The target was a bacterial amidohydrolase-related domain-containing protein, with this sequence: MKTMGWLVLAVAAAVGAEPARAQPLPIFDAHIHYSQPDWDQLGPERVLAILKDANVRRALVSSTPDDGTLKLHEKAPTMIVPFLRPYRTQGDMASWPRDLGVAAYVEERLKRGIYKGIGEFHLGTADVEAPVVTRFAELAVQHGLFFEVHVDDVTVERLLTRYPRVRIIWAHAGMSASAATVGRLVDRFPNLWVELSLRSDVAPGGSLDGEWRALFLRHPDRFLVGTDTWVTSRWPSLPDGMREIQRWLAQLPRDVAEQIAHRNGERLFPAPSP

The starting minibinder had this sequence: SLEELVDELIKFFKDVGLDDAAEILEEYKNGKITKEELMRKIKRLARKSKGNRYFFIMYAYQALRFELLLERRRR

The two are predicted to dock like this:
Amino acid sequence: MKTMGWLVLAVAAAVGAEPARAQPLPIFDAHIHYSQPDWDQLGPERVLAILKDANVRRALVSSTPDDGTLKLHEKAPTMIVPFLRPYRTQGDMASWPRDLGVAAYVEERLKRGIYKGIGEFHLGTADVEAPVVTRFAELAVQHGLFFEVHVDDVTVERLLTRYPRVRIIWAHAGMSASAATVGRLVDRFPNLWVELSLRSDVAPGGSLDGEWRALFLRHPDRFLVGTDTWVTSRWPSLPDGMREIQRWLAQLPRDVAEQIAHRNGERLFPAPSP
Amino acid sequence: SLEELVDELIKFFKDVGLDDAAEILEEYKNGKITKEELMRKIKRLARKSKGNRYFFIMYAYQALRFELLLERRRR
């Protein structure tokens, strides 16, 4: 009686006394850049180690110039999902939609046969039908490529309407689009996925927002997480940013959290066959 | 850090030709305005902007806001 009582109390105390340690989820990070300013400060091995230490198993990478994506893909071809950013330099961000040299750059690089998408790119509503955008949409349909787009809600709706056969990842959920606006677009467009880097309003103060939570429960298969390493200082901050993402993922039902954390990205971009 | 991000944003804005946004960040870097004033000025500039200006300035605002959140978490 006393020996059994002590064993039961010791087992119960050990189980009840240990803090609940949520094992971090595997992550598909849908928003990574490794651009030219990073290369002198952070070698590819260091960058890949930062990702692995943050439990990132797969990473969607686009870079300015594209050579940064190639540097990582060559080192970790099963981990890296290469996207072709249409920027030869940072200056192309503002002018690319009407610059035929950018189209030539993209067409030449696509011959490598490795890319899963075109982007991340920035676009204003007036340029949705610009010649380079129309050409990219043709290439995306021809080669089965996604777009990853940094655009507002009006522009993403125009892209989805004009190019209905292109699958689109919407970076940052449009920077400032509300959960209600995101939900309306996701409801309407089955070819839209939403990436959530830099959206601190998903979990302000660390608590998952109720409207975002309701949206994730309604569409668990349409969201992706990302950390967005668009400047070099984002690399040392990545583990902290990932802890914030893991914190709000833990406030969702496990199946929903796993879909958003990694299964959605893995479904969209299956690992290559050996 | 916030200070590293501010330096990177100054370079970013100069590279894309948004010198007015770069000047606001330089005021902060030089101690002429507080963090709170920086955030107000950048947000106000974004609200007065259209097209690519709006996107680049609003992107910087969101990145700064997120970095401030991370700094709070480290304390």

All structures and binding outcomes described here were predicted by computation, and none was measured.

Round 1 changed L to H at position 69, in the binder's fourth helix, where the leucine only grazed target S200. Carrying this substitution, the modelled complex appeared about as stable as that of the starting design, which remained the template for further work. The histidine lay against target S200 and hydrogen-bonded to target E244, but binder Y59 lost contact with target M175, and binder F66 with target G241. The gains and losses may have cancelled.

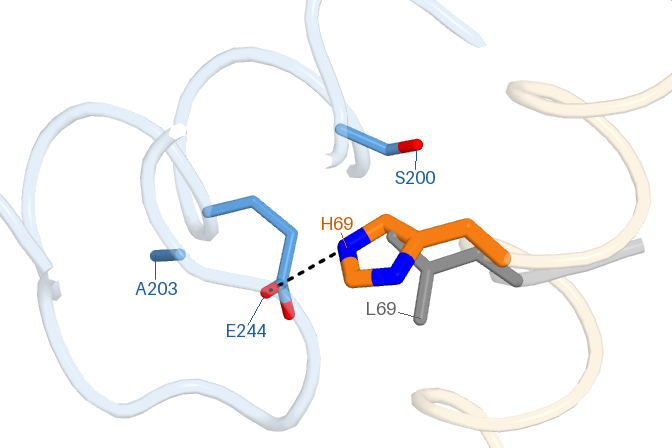
L to H at position 69, with the old side chain in gray, the new one in orange, and target S200, A203 and E244 in blue. Each close-up shows one of several predicted models, with close polar atoms joined by dashes; the description keeps to bonds found in a majority of the models.

Round 2 changed Q to Y at position 62, a fourth-helix site resting on target M175. Predicted affinity improved over the template, and the variant took its place. The tyrosine kept the M175 contact and also reached target S176. An aromatic ring probably offered the methionine a broader, less polar surface than the glutamine amide had.

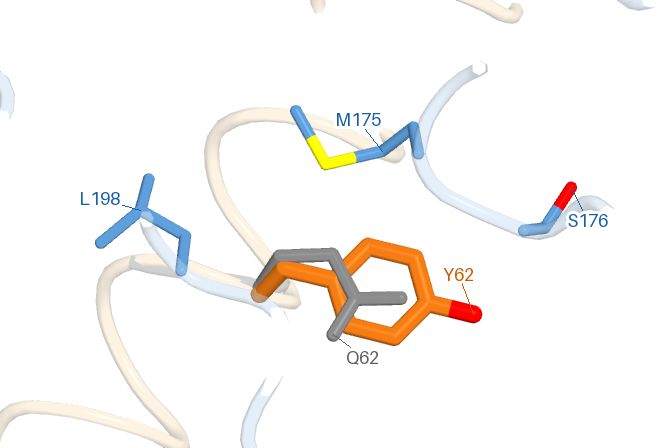
Q to Y at position 62, beside target M175, S176 and L198.

Round 3 paired L to Y at position 9, in the first helix, with F to A at position 66, in the fourth. The leucine had touched target W230, and the phenylalanine target L198, R234 and G241. The variant was expected to bind far less tightly than the template and was dropped. It could not be placed reliably on the target, so no new contacts could be read. Crowding near W230 and loss of the large ring at position 66 were both plausible causes, but the round did not separate them.

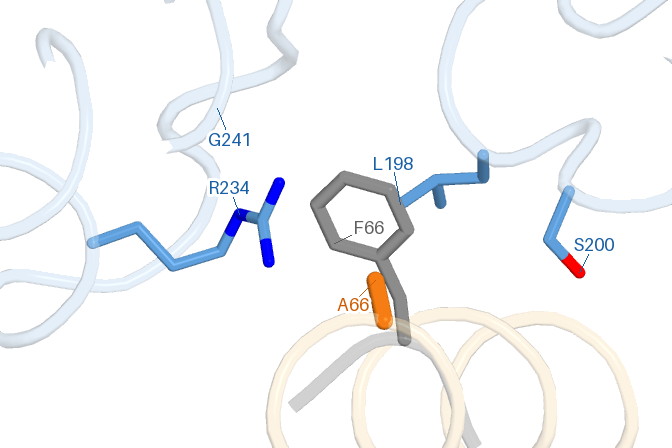
F to A at position 66, with target L198, S200, R234 and G241.

Round 4 changed F to H at position 56, where the fourth helix met target M93 and H122. What this did to predicted binding was reduce it, so the template stood. The histidine still touched M93 but no longer H122. A smaller, more polar ring probably filled this site less well.

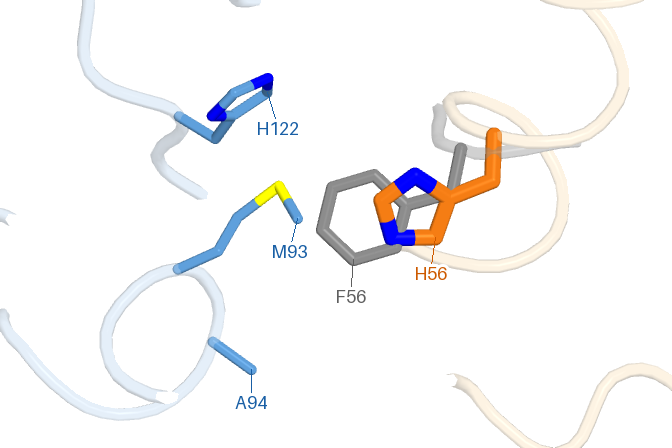
F to H at position 56, near target M93, A94 and H122.

Round 5 changed Y to L at position 54, a fourth-helix residue that only brushed target S176. Introducing leucine brought a decline in computed binding, and the template kept its tyrosine. The leucine made no steady contact with the target, and binder Y59 lost a hydrogen bond to target W230. The ring at position 54 may have helped seat the helix despite its slight direct contact.

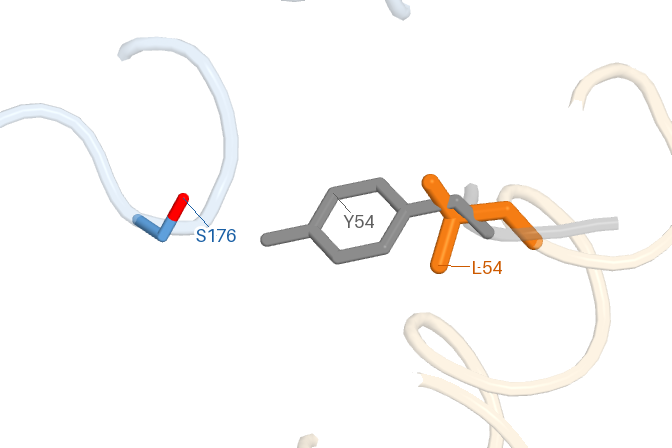
Y to L at position 54, with target S176.

Round 6 changed M to E at position 58, also in the fourth helix, where the methionine had no lasting contact with the target. The predicted effect on binding was strongly favorable, and the variant became the template. The glutamate lay against target M175 and hydrogen-bonded to target S176, while binder F55 gained contact with target G124. A carboxylate is a good partner for a serine hydroxyl, although the benefit could also have come from removing a poorly suited methionine.

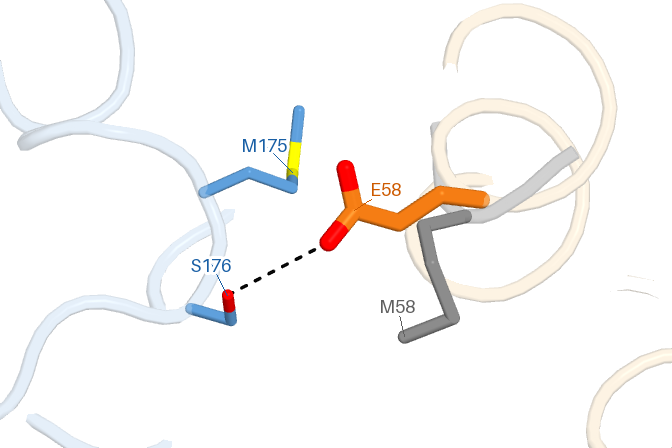
M to E at position 58, next to target M175 and S176.

Round 7 combined E to I at position 4, in the first helix, with R to Q at position 74, near the end of the fourth. The glutamate had scarcely reached target S233, whereas the arginine had a hydrogen bond to target S237 and a salt bridge to target D240. With both substitutions, the modelled complex appeared far less stable than the template's, and neither was kept. The isoleucine rested on S233, and the glutamine made only a hydrogen bond to D240. Binder A63 gained contact with target W230, and binder R65 lost its hydrogen bond to target S200. Losing the charge pair was a likely cost, though an exposed isoleucine could have contributed.

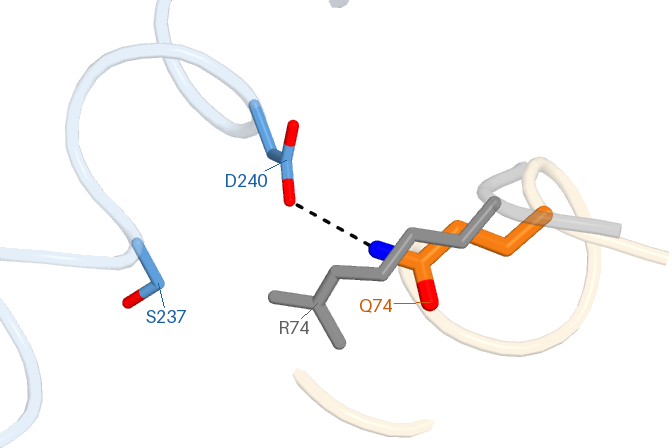
R to Q at position 74, with target S237 and D240.

Round 8 changed L to G at position 70, where the fourth helix covered target D240 and G241. This variant was predicted to bind much less tightly than the template and was set aside. The glycine held no steady contact, and its neighbors suffered too: binder F66 lost its packing against target G241, and binder R73 against target E244. Glycine removes the side chain and favors helices poorly, so it probably both left a gap and loosened this stretch.

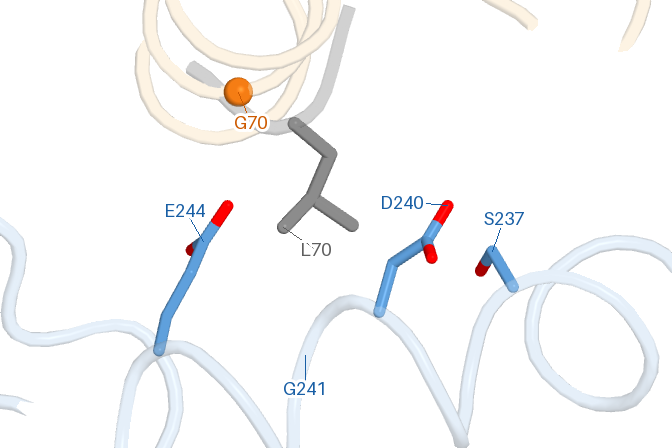
L to G at position 70, across from target S237, D240, G241 and E244.

Round 9 joined N to D at position 30, in the second helix, with A to T at position 63, in the fourth. The asparagine had no stable target contact, and the alanine lightly touched target L198 and R234. Predicted affinity rose above the template's, and both substitutions were carried forward. The threonine packed against target W230 and hydrogen-bonded to it, while the aspartate stayed out of the interface. Binder E8 gained contact with target T232, but binder R65 lost its hydrogen bond to target S200, and binder F66 its contact with R234. Threonine, offering the tryptophan both a methyl and a hydroxyl, seemed the likelier contributor, but it was not tested alone.

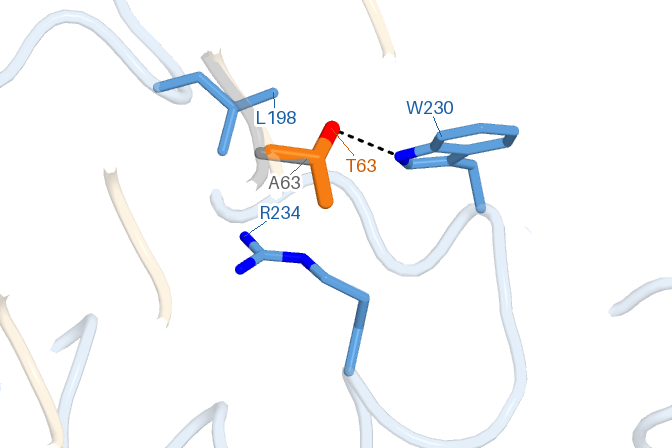
A to T at position 63, among target L198, W230 and R234.

Round 10 changed Y to H at position 59. This fourth-helix tyrosine had sat among target H150, M175, L198, D228 and W230, with a hydrogen bond to D228. What the substitution did to computed binding was improve it, making this variant the template. The histidine kept the packing against H150, M175 and W230 and hydrogen-bonded to both D228 and W230. Binder N52 gained contact with target A94 as binder F56 lost it, and binder F55 left target D152. A compact ring able to donate and accept hydrogen bonds may have suited this partly polar pocket better.

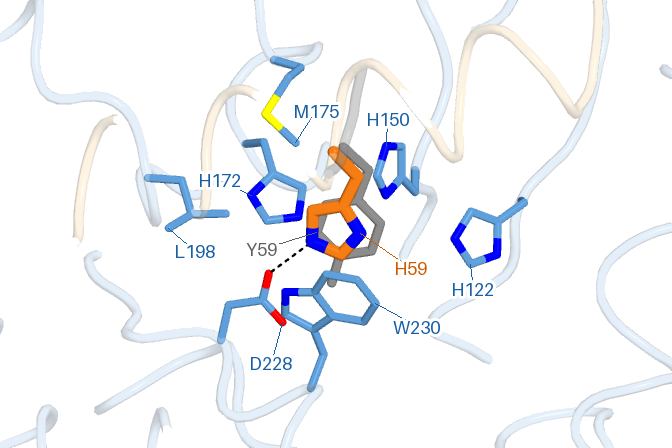
Y to H at position 59, with surrounding target residues including H150, M175, D228 and W230.

Round 11 changed F to M at position 13, a first-helix residue without a steady target contact. Introducing methionine gave no real shift in predicted binding, and the template was unchanged. The methionine did not engage the target either, and one hydrophobic side chain presumably stood in for the other within the binder.

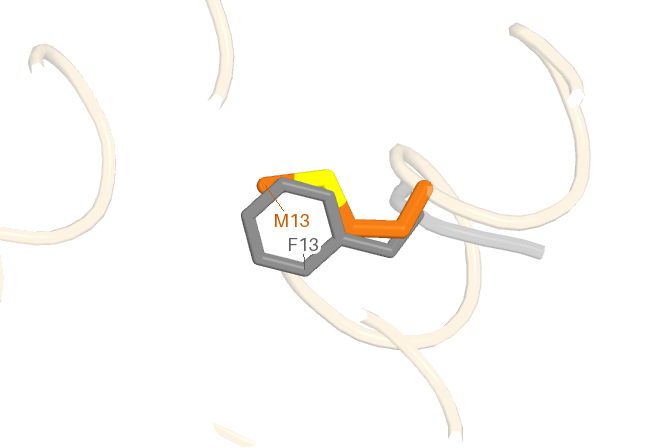
F to M at position 13, with no target residue near enough to be drawn.

Round 12 made two substitutions, I to M at position 42 and F to E at position 66. The isoleucine, in the third helix, had no regular partner on the target, while the phenylalanine lay against target L198 and G241. The computed effect on binding was neutral, and the pair was not adopted. The methionine remained outside the interface, and the glutamate kept the L198 contact while forming a salt bridge with target R234. Binder T63 also gained packing against R234, and binder R74 against target D240. The new charge pair may have compensated for the missing ring, which alanine could not have done in round 3.

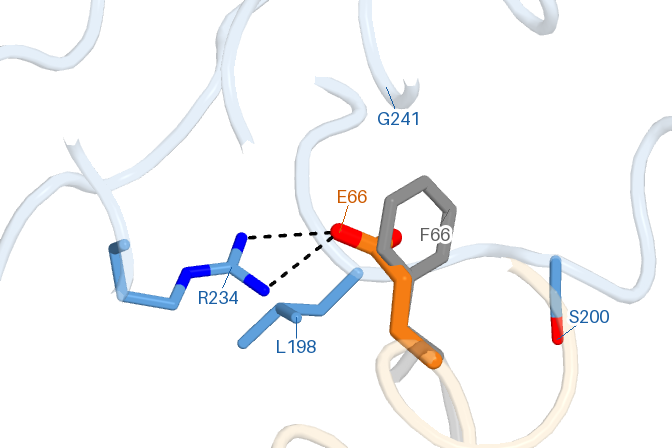
F to E at position 66, near target L198, S200, R234 and G241.

Round 13 combined S to G at position 1 with E to A at position 58. The terminal serine had skimmed target S233, and the glutamate had touched target M175 and hydrogen-bonded to target S176. Carrying both, the modelled complex appeared about as stable as before, so the template was retained. The glycine still skimmed S233 and the alanine hardly reached M175, but binder Y54 now hydrogen-bonded to S176. The tyrosine may have taken over the glutamate's role, or much of the gain in round 6 may have come from removing methionine.

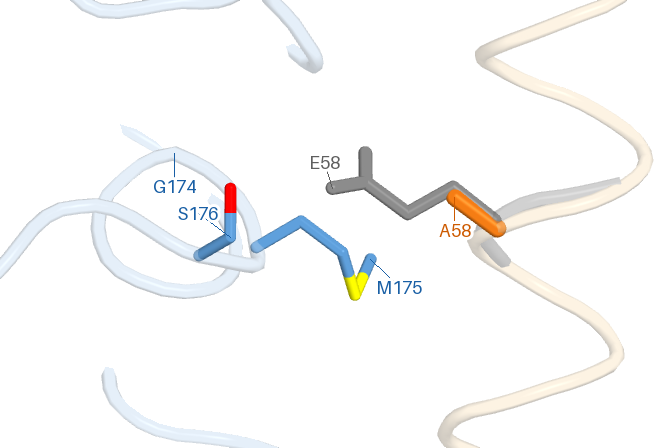
E to A at position 58, beside target G174, M175 and S176.

Round 14 changed L to Y at position 69, where the leucine by then rested on target E244. Predicted affinity stayed near the template's, and the leucine was kept. The tyrosine touched target S200, P204 and E244 and hydrogen-bonded to the backbone of target A203, while binder R73 reached target G205. The added contacts did not explain the flat result, which echoed that of histidine at this position.

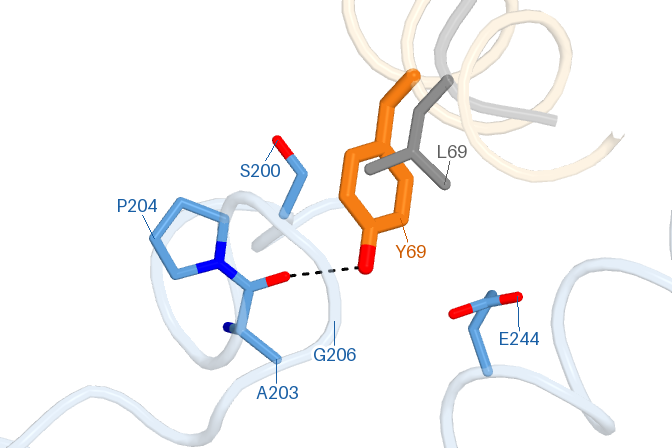
L to Y at position 69, with target S200, A203, P204, G206 and E244.

Round 15 paired F to Y at position 12, in the first helix, with R to N at position 73, in the fourth. The phenylalanine had contacted target Q90, M93 and W230. The arginine had formed a salt bridge with target E244 while lying near the like charge of target R247. The variant was expected to bind about as well as the template and did not replace it. The tyrosine kept the same partners, and the asparagine hydrogen-bonded to E244. Relief from repulsion by R247 may have offset the lost salt bridge.

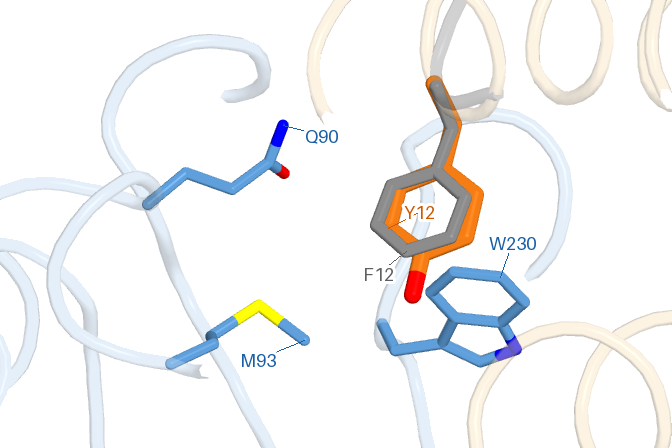
F to Y at position 12, against target Q90, M93 and W230.

The best design overall was the template from round 10, which was predicted to bind far better than the start. It carried N to D at position 30, M to E at position 58, Y to H at position 59, Q to Y at position 62 and A to T at position 63.

Its sequence was: SLEELVDELIKFFKDVGLDDAAEILEEYKDGKITKEELMRKIKRLARKSKGNRYFFIEHAYYTLRFELLLERRRR

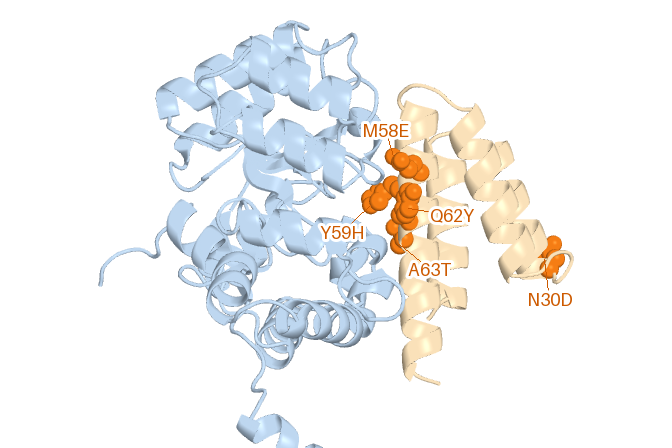
The whole final complex, with the target in pale blue, the binder in pale orange, and the side chains that differ from the start as orange spheres.

Taken together, the predictions favored an interface carried by the binder's fourth helix and supported by its first, where E8 hydrogen-bonded to target S233, and L9 and F12 lay against target W230. At the center they favored histidine at position 59, bonded to target D228 and W230, and tyrosine at position 62, over target M175 and S176. Threonine at position 63 also appeared to suit W230, although its benefit was seen only alongside aspartate at position 30. Glutamate was much better than methionine at position 58, yet alanine was tolerated in a variant where binder Y54 bonded to S176. Along the rest of the helix, the predictions supported tyrosine at position 54, phenylalanine at position 56 against target M93, and leucine at position 70 over target D240 and G241. Less certainly, they supported arginine at position 74 opposite D240, and a side chain at position 66 long enough to reach target L198, whether phenylalanine or glutamate.

The predictions argued against leucine at position 54, histidine at position 56 and especially glycine at position 70. They also strongly disfavored tyrosine at position 9 with alanine at position 66, and isoleucine at position 4 with glutamine at position 74. Binder positions 12, 13, 69 and 73 tolerated the substitutions tried, but extra contacts at position 69 were not enough to improve predicted binding.